The target is a thioredoxin-like fold domain-containing protein from Arcobacter arenosus.

Target sequence: MGKIVFLIFMLSSFLISSEIKELKTFDDIKEDKKNFLMFSTDYCPWCAKQKRVLEEIDIIRDDLYMFYVNDSSDIFKKLLKKYSFSIKYFPTSYVIEKSDGELIILYEFQGYQKKENILKVLNDEDSF

Starting nanobody, numbered sequentially along the chain: QVQLQESGGGLVQAGGSLRLSCAASGRTSGIDAMGWFRQAPGKEREFVTAIKWSDGSTNYADSVKGRFTISRDNAKNTAYLQMNSLKPEDTAVYYCAGIEYNEEVPPWMRYYWGQGTQVTVSS

In silico complex, binder last:
């Protein structure tokens, strides 16, 4: 019984279901999986909007591991030193894979992208 | 490639005034707006004010409206912050920001930060 109690549980699950986490270390990147990295900076409204779009995508897909990478972080500097990320402005996002501890860049999104455009790229068999 | 030099910080009594300056040099043609952020001890950096370079339109945080005025001198690539009726709560390091952005598709932005200047308001 208790529809109200059941509804509260469902709302709590909804509120916890998805939140894009900050990438802290290289080991956070999932081996042998597609990862989505959004490079971001503080006080960036378009980065905040992009993060919410990615949270919506994360709810409807389970084949991606999504992170944001703040430009003040150590991992941001390490990634740009070792790999060919071209970060001129924010947000700038990448689809990557990690194999044997090395990254392969699969796709680049420049600037804020609407959900539909990201999904179009992710769903297109020729994108990767 | 863009350098920002702040000046005008210091110690002032509550109710007093200070004027901050921020001179931009280097490749300044990409700067679309300039502004100030501030960071008090133990707090996150927060927006204070900005001015669009093209038309002079301004935006102010609610906490400073009516007390602070931003202005610009395009010929000198300099923005000014007049701070009046200062309160102890205004004590912070004030950072000048140059702002490059695109409002078209796809939208994006980038900040250029100054080194910060200390403003201390004593009671």
């Amino acid at each position: 019984m208790g529809k109200i109690v059941f509804l509260i549980f469902m709302l709590s699950s909804f509120l916890i279901s998805s939140e894009i986490k900050e990438l802290k270390t290289f080991d956070d990147i999932k081996e042998d999986k597609k990862n989505f990295l959004m490079f971001s900076t503080d006080y960036c409204p378009w980065c905040a909007k992009q993060k919410r779009v990615l949270e919506e995508i994360d709810i409807i897909r389970d084949d991606l591991y999504m992170f944001y990478v703040n430009d003040s972080s150590d991992i941001f500097k390490k990634l740009l030193k070792k790999y060919s990320f071209s970060i001129k402005y924010f947000p700038t996002s990448y689809v990557i894979e990690k194999s044997d501890g090395e990254l392969i860049i699969l796709y680049e999104f420049q600037g804020y992208q609407k959900k539909e455009n990201i999904l179009k790229v992710l769903n297109d068999e020729d994108s990767f | 490639q863009v350098q920002l030099q702040e000046s005008g910080g210091g110690l002032v009594q509550a109710g007093g005034s200070l004027r901050l300056s921020c001179a931009a040099s280097g490749r300044t043609s990409g700067i679309d707006a300039m502004g100030w952020f501030r960071q008090a001890p133990g707090k996150e950096r927060e927006f204070v004010t900005a001015i669009k370079w093209s038309d002079g339109s301004t935006n102010y945080a609610d906490s400073v409206k009516g007390r602070f005025t931003i202005s610009r001198d395009n010929a000198k690539n300099t923005a000014y912050l007049q701070m009046n009726s200062l309160k102890p709560e205004d004590t912070a390091v004030y950072y000048c920001a140059g702002i490059e952005y695109n409002e078209e598709v796809p939208p994006w932005m980038r900040y250029y930060w100054g080194q910060g200047t200390q403003v201390t308001v004593s009671s």

Everything said here about structure and binding comes from computation, not from measurement.

## Mutant 1: Ser29→Asp

We begin in the binder's CDR1 with Ser29→Asp. The serine had no consistent contact with the target.

The modelled interface was essentially unchanged. The aspartate found no partner either, so its negative charge probably sat too far from the target to matter. The starting design remained the parent, the best design so far and the base for the next mutation.

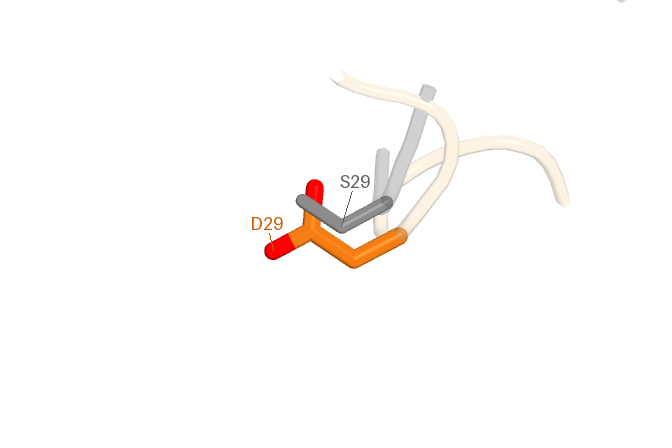
Ser29→Asp, with the old side chain in gray and the new one in orange; target residues, blue in these close-ups, are too distant to appear here. The close-ups each come from a single predicted structure, whose polar contacts are dashed; the text follows the consensus of the predictions, so the two can differ.

## Mutant 2: Asn102→Arg

Next came Asn102→Arg, in CDR3. This asparagine also made no lasting contact with the target.

By the model, the mutant was far less likely to bind, and it could not be placed reliably on the target. The contacts do not explain why. Perhaps a larger side chain disturbed the shape of CDR3. The parent was kept.

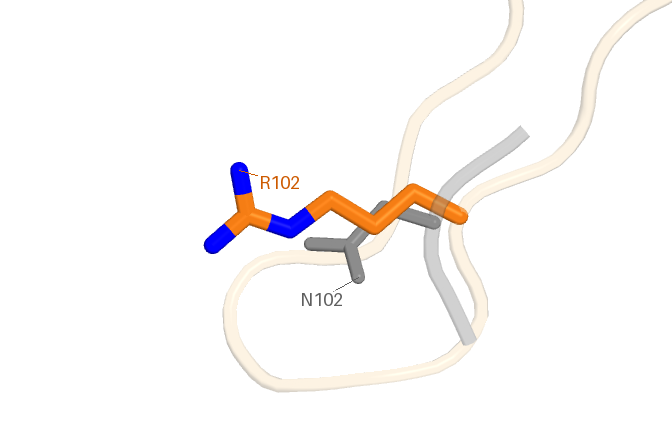
Asn102→Arg, with no target residue near enough to be drawn.

## Mutant 3: Arg110→His

Further along CDR3 was Arg110→His. The arginine lay against target Tyr89 and hydrogen-bonded to the backbone of Lys88 in the same target loop.

The modelled interface deteriorated sharply, and the mutation was dropped. No dependable binding geometry emerged. Histidine is shorter, stiffer and mostly neutral, so it may have been unable to follow arginine's path along that loop.

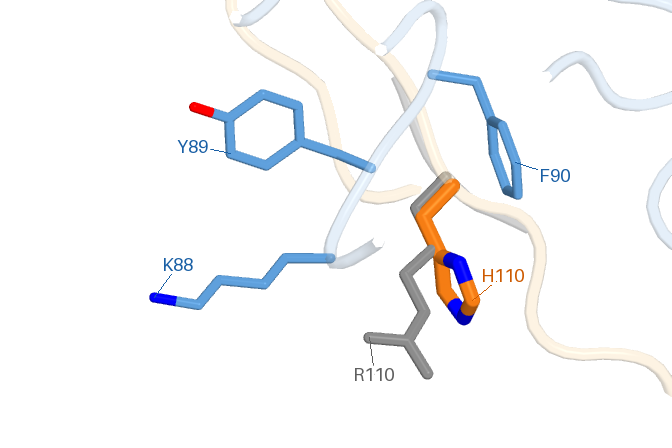
Arg110→His laid onto the parent's pose, with target Lys88, Tyr89 and Phe90.

## Mutant 4: Tyr111→Met

One residue on, we have Tyr111→Met. This CDR3 tyrosine rested against target Tyr43 and hydrogen-bonded to its backbone.

The change was expected to reduce affinity greatly, so the parent stood. The complex became too uncertain to read contacts from. Methionine offers a hydrophobic surface but no side-chain hydrogen-bond donor, and losing that polar link to the target loop may have been the cost.

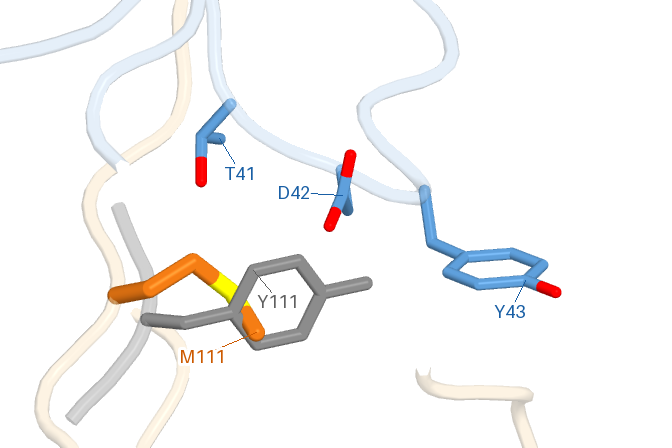
Tyr111→Met, beside target Thr41, Asp42 and Tyr43.

## Mutant 5: Met109→Ala

Met109→Ala altered a CDR3 residue that nestled against target Cys44 and Pro45, while its backbone hydrogen-bonded to the backbone of target Phe90.

This mutant was much less likely to bind, by the model, and was set aside. Its position on the target was unresolved. Alanine can still make backbone hydrogen bonds, so the likelier problem was the space left by removing most of a hydrophobic side chain.

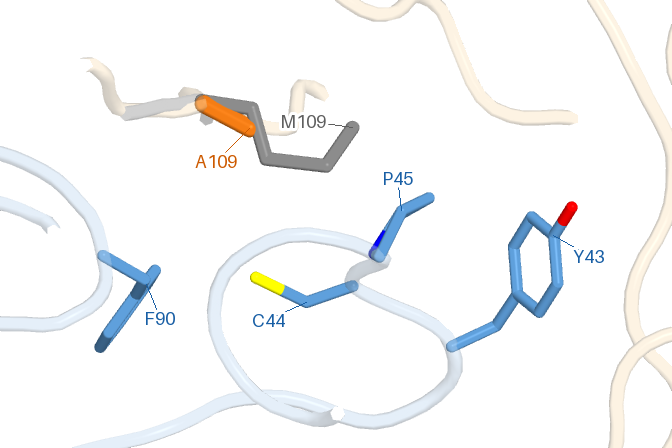
Met109→Ala, with target Tyr43, Cys44, Pro45 and Phe90.

## Mutant 6: Tyr111→Ser

With Tyr111→Ser we return to the binder tyrosine that met both target Tyr43 and its backbone.

A large deterioration of the modelled interface followed, leaving no trustworthy arrangement of the two proteins. Serine has a hydroxyl, as tyrosine does, but holds it close to the main chain, probably out of reach of the target loop. The parent stayed.

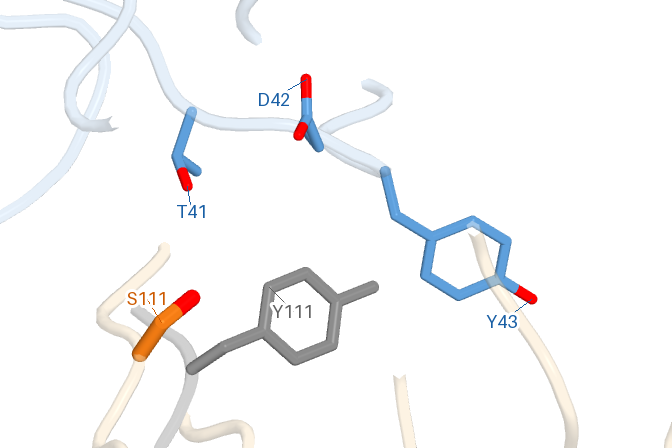
Tyr111→Ser, shown with target Thr41, Asp42 and Tyr43.

## Mutant 7: Tyr111→Pro

Tyr111→Pro replaced the same CDR3 tyrosine, the one hydrogen-bonded to the backbone of target Tyr43.

Proline was expected to reduce affinity severely and was not retained. The model could not settle on a complex. Proline has neither reach nor a hydrogen-bond donor, and its ring may also have strained the end of CDR3.

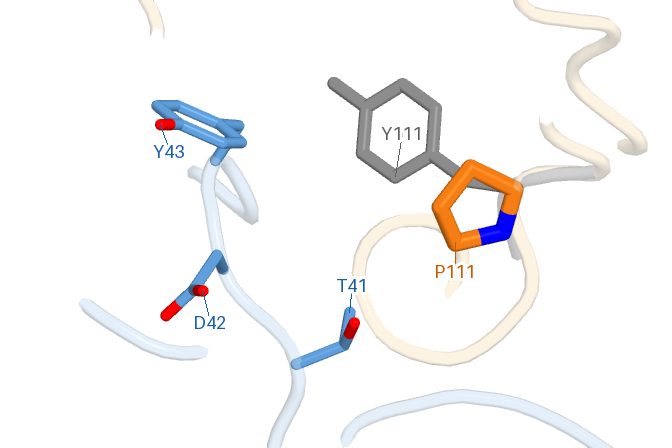
Tyr111→Pro superimposed on the parent's pose, near target Thr41, Asp42 and Tyr43.

## Mutant 8: Arg110→Gly

Arg110→Gly removed the binder side chain that ran along target Tyr89 and bonded to the backbone of Lys88.

The model made binding far less likely, and the parent was unchanged. No convincing docked structure remained. Glycine leaves nothing to cover the tyrosine ring, and its flexibility could have loosened the neighbouring CDR3 residues too.

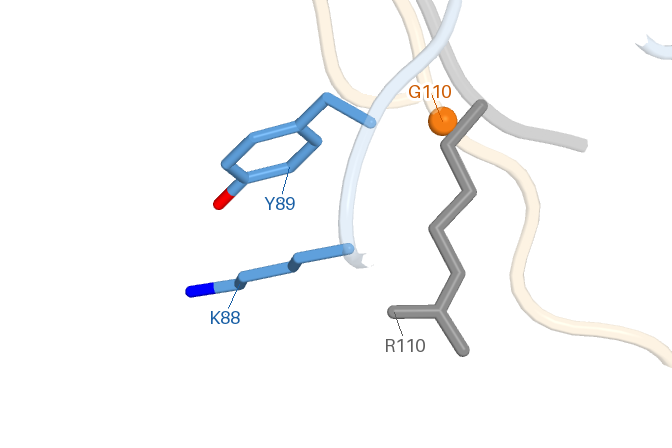
Arg110→Gly, next to target Lys88 and Tyr89.

## Mutant 9: Tyr111→Lys

Now consider Tyr111→Lys, again at the binder position that leaned on target Tyr43 and bonded to its backbone.

The modelled interface improved, and this mutant became the parent. The lysine lay against target Thr41 and hydrogen-bonded to it, and it engaged target Asp42 through a backbone hydrogen bond and a salt bridge. Like tyrosine, and unlike methionine, serine or proline, lysine carries a donor far from the main chain, which may be what this loop required.

The binder also shifted on the target. In its framework, Arg45 and Trp113 no longer leaned on target Tyr43, while Arg45 formed a salt bridge with Asp42 and Phe37 touched that same aspartate. Binder Glu44 came near target Glu22, a potentially repulsive pairing. The gain may therefore reflect the whole rearrangement.

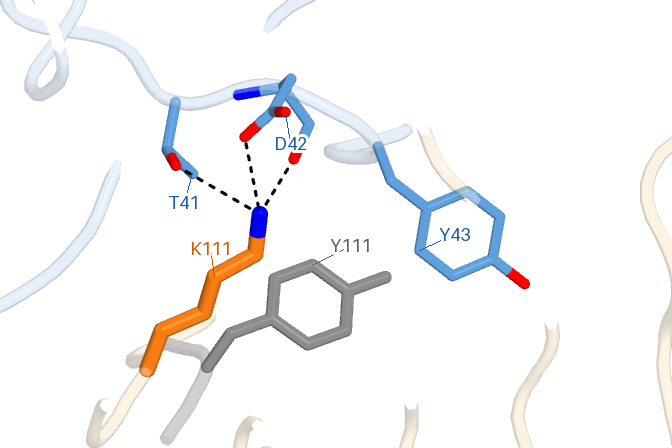
Tyr111→Lys, with target Thr41, Asp42 and Tyr43.

## Mutant 10: Met109→Tyr

On this parent came Met109→Tyr. The binder's methionine still touched target Cys44 and kept its backbone pairing with Phe90.

Affinity was expected to fall steeply, and the mutation was discarded. The predicted placement was unreliable. With alanine and tyrosine both faring badly, the inference is a snug site that suits a flexible hydrophobic chain, where a rigid ring may not fit.

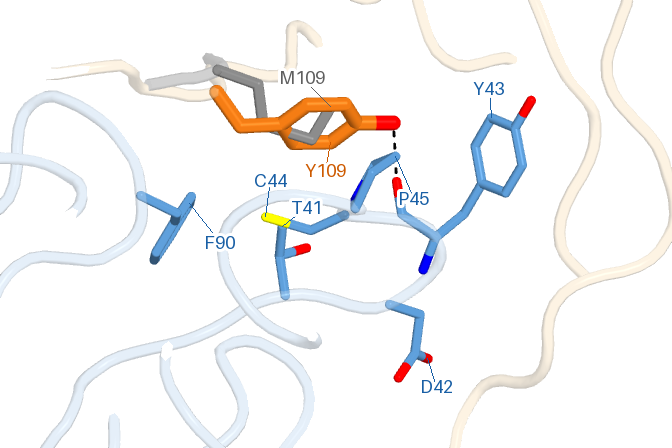
Met109→Tyr, among target residues including Thr41, Cys44, Pro45 and Phe90.

## Mutant 11: Arg110→Tyr

Then came Arg110→Tyr. In the current parent, the binder's arginine lay against target Lys88 and Tyr89, without its earlier hydrogen bond.

Here the modelled interface deteriorated badly, with no well-defined complex, and arginine was kept. Histidine, glycine and tyrosine all lack its long, flexible, positively charged side chain. These mutants could not tell us whether shape or charge mattered more.

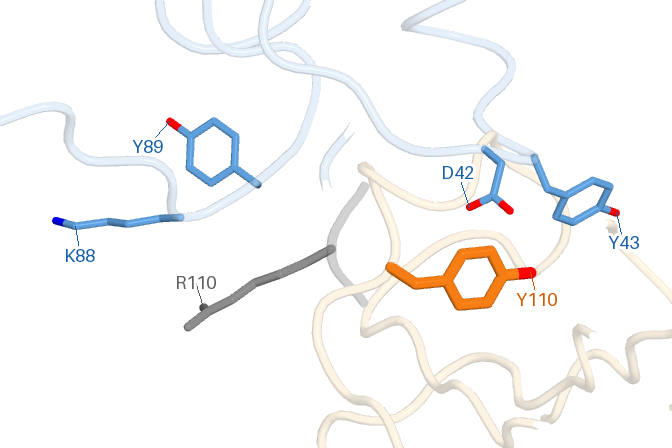
Arg110→Tyr laid onto the parent's pose, with target Asp42, Tyr43, Lys88 and Tyr89.

## Mutant 12: Lys52→Glu

Moving to CDR2, Lys52→Glu reversed the charge of a binder residue that had no regular contact with the target.

The mutation was expected to enhance affinity greatly, and it was carried forward alongside Lys111. The glutamate hydrogen-bonded to target Tyr43, plausibly because a carboxylate is a good acceptor for a tyrosine hydroxyl, which lysine is not.

Binder Asn59 also came against Tyr43 as Phe37 left it, and binder Glu44 met target Ser72 and Ser73. The salt bridges from binder Arg45 and Lys111 to target Asp42 disappeared, so they were apparently dispensable once CDR2 held Tyr43.

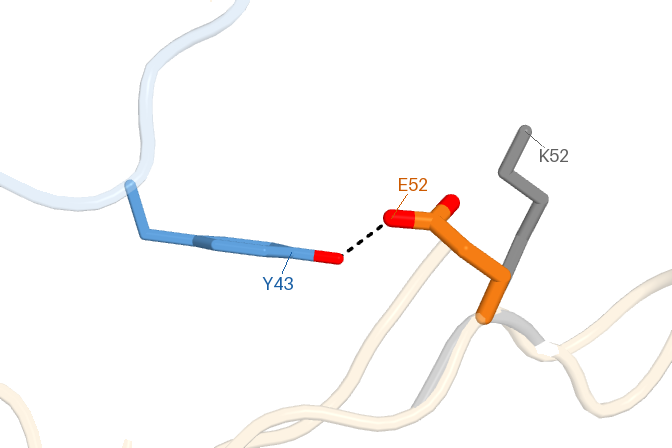
Lys52→Glu, with the old binder laid onto the new pose and target Tyr43 drawn.

## Mutant 13: Glu52→Val

Glu52→Val exchanged that CDR2 glutamate, the hydrogen-bond partner of target Tyr43, for a small hydrophobic residue.

By the model, binding became much less likely, and Glu52 stayed. The valine touched target Leu7, and binder Asp32 formed a salt bridge with target Lys3, both near the N-terminus. Meanwhile binder Asn59 lost Tyr43, and Glu44 lost Ser72 and Ser73. Valine cannot accept a hydrogen bond, which supports the idea that the glutamate helped anchor CDR2.

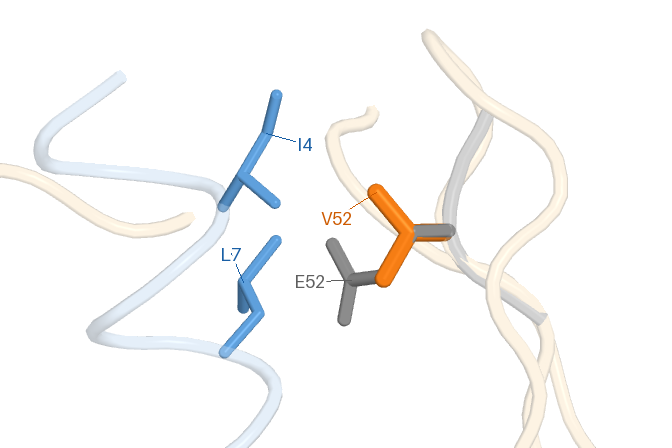
Glu52→Val, with the old binder laid onto the new pose and target Ile4 and Leu7 drawn.

## Mutant 14: Pro106→Tyr

Back in CDR3, Pro106→Tyr changed a residue that sat against target Gln110, in a strand, and the adjoining loop residue Gly111.

The modelled interface deteriorated substantially, and the parent was retained. The tyrosine kept target Gly111 and reached Gln113 but lost Gln110. Binder Phe37 regained target Tyr43, yet Met109 and Lys111 no longer rested on target Thr41, and Glu44 left Ser72. Proline's compact, rigid ring probably positioned the rest of CDR3.

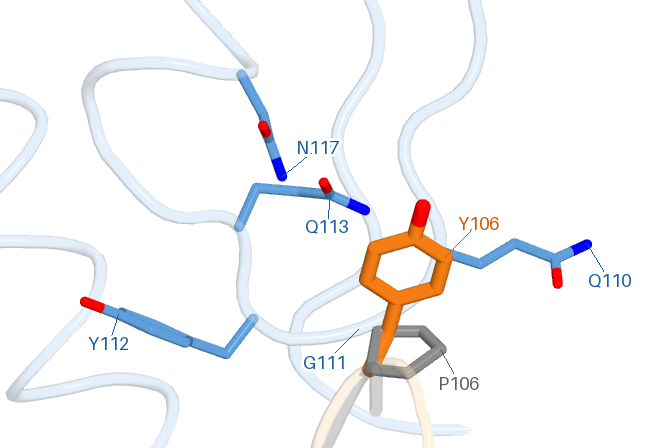
Pro106→Tyr, with target residues including Gln110, Gly111, Tyr112 and Gln113.

## Mutant 15: Asn102→Phe

Asn102→Phe revisited a CDR3 residue that, in this parent, only grazed target Trp46.

The expected result was a large reduction in affinity, so the mutation was left behind. Phenylalanine likewise just brushed Trp46, and the contacts do not account for the loss. Since arginine also fared poorly, the smaller asparagine may have supported the loop's own conformation.

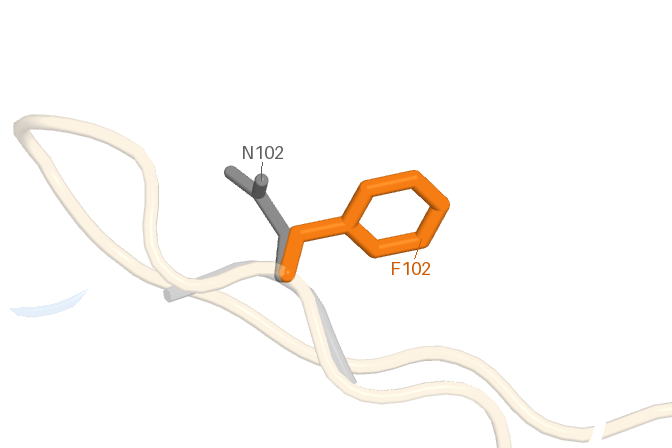
Asn102→Phe, with no target residue within drawing range.

## What the predictions favored

The best design was mutant 12, carrying Lys52→Glu/Tyr111→Lys. Its interface was predicted with confidence, and by the model it was far more likely to bind than the starting nanobody.

Final sequence: QVQLQESGGGLVQAGGSLRLSCAASGRTSGIDAMGWFRQAPGKEREFVTAIEWSDGSTNYADSVKGRFTISRDNAKNTAYLQMNSLKPEDTAVYYCAGIEYNEEVPPWMRKYWGQGTQVTVSS

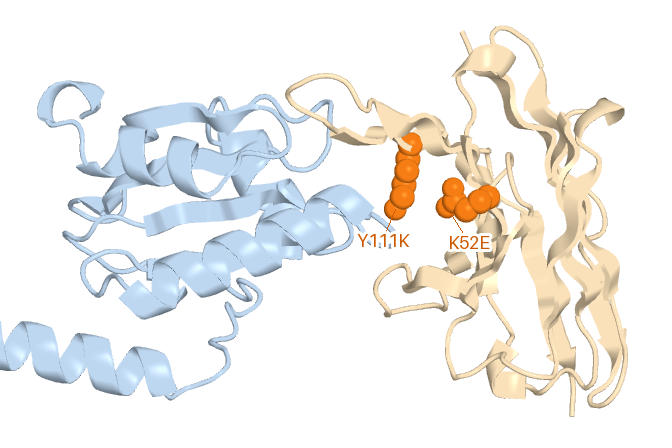
The final complex, with the target in pale blue, the binder in pale orange and the mutated side chains as orange spheres.

The predictions favored a binder that surrounded target Tyr43. Binder Phe47, Ala50 and Ile99 supplied nonpolar surface, while Glu52 and Asn59 supplied hydrogen bonds. Position 52 did best with an acceptor, and position 111 with a long donor reaching target Thr41 and the backbone of Asp42.

The rest of the modelled grip came largely from CDR3. It favored compact Pro106 against target Gln110 and Gly111, flexible hydrophobic Met109 against Thr41, Cys44 and Phe90, and long Arg110 along Tyr89. Binder Pro107 and Met109 paired their backbones with target Tyr112 and Phe90, respectively. Binder Tyr101 met target Pro45, Glu103 and Pro107 met Trp46, Trp108 met Tyr89, and framework Arg45 formed a salt bridge with Asp71, though none of those binder residues was varied.

In the binder, the predictions argued against lysine or valine at 52, a short or nonpolar residue at 111, and shrinking 109 or 110. They also disfavored aromatic replacements at 106, 109 and 110, and extra bulk at 102, even though that position hardly met the target.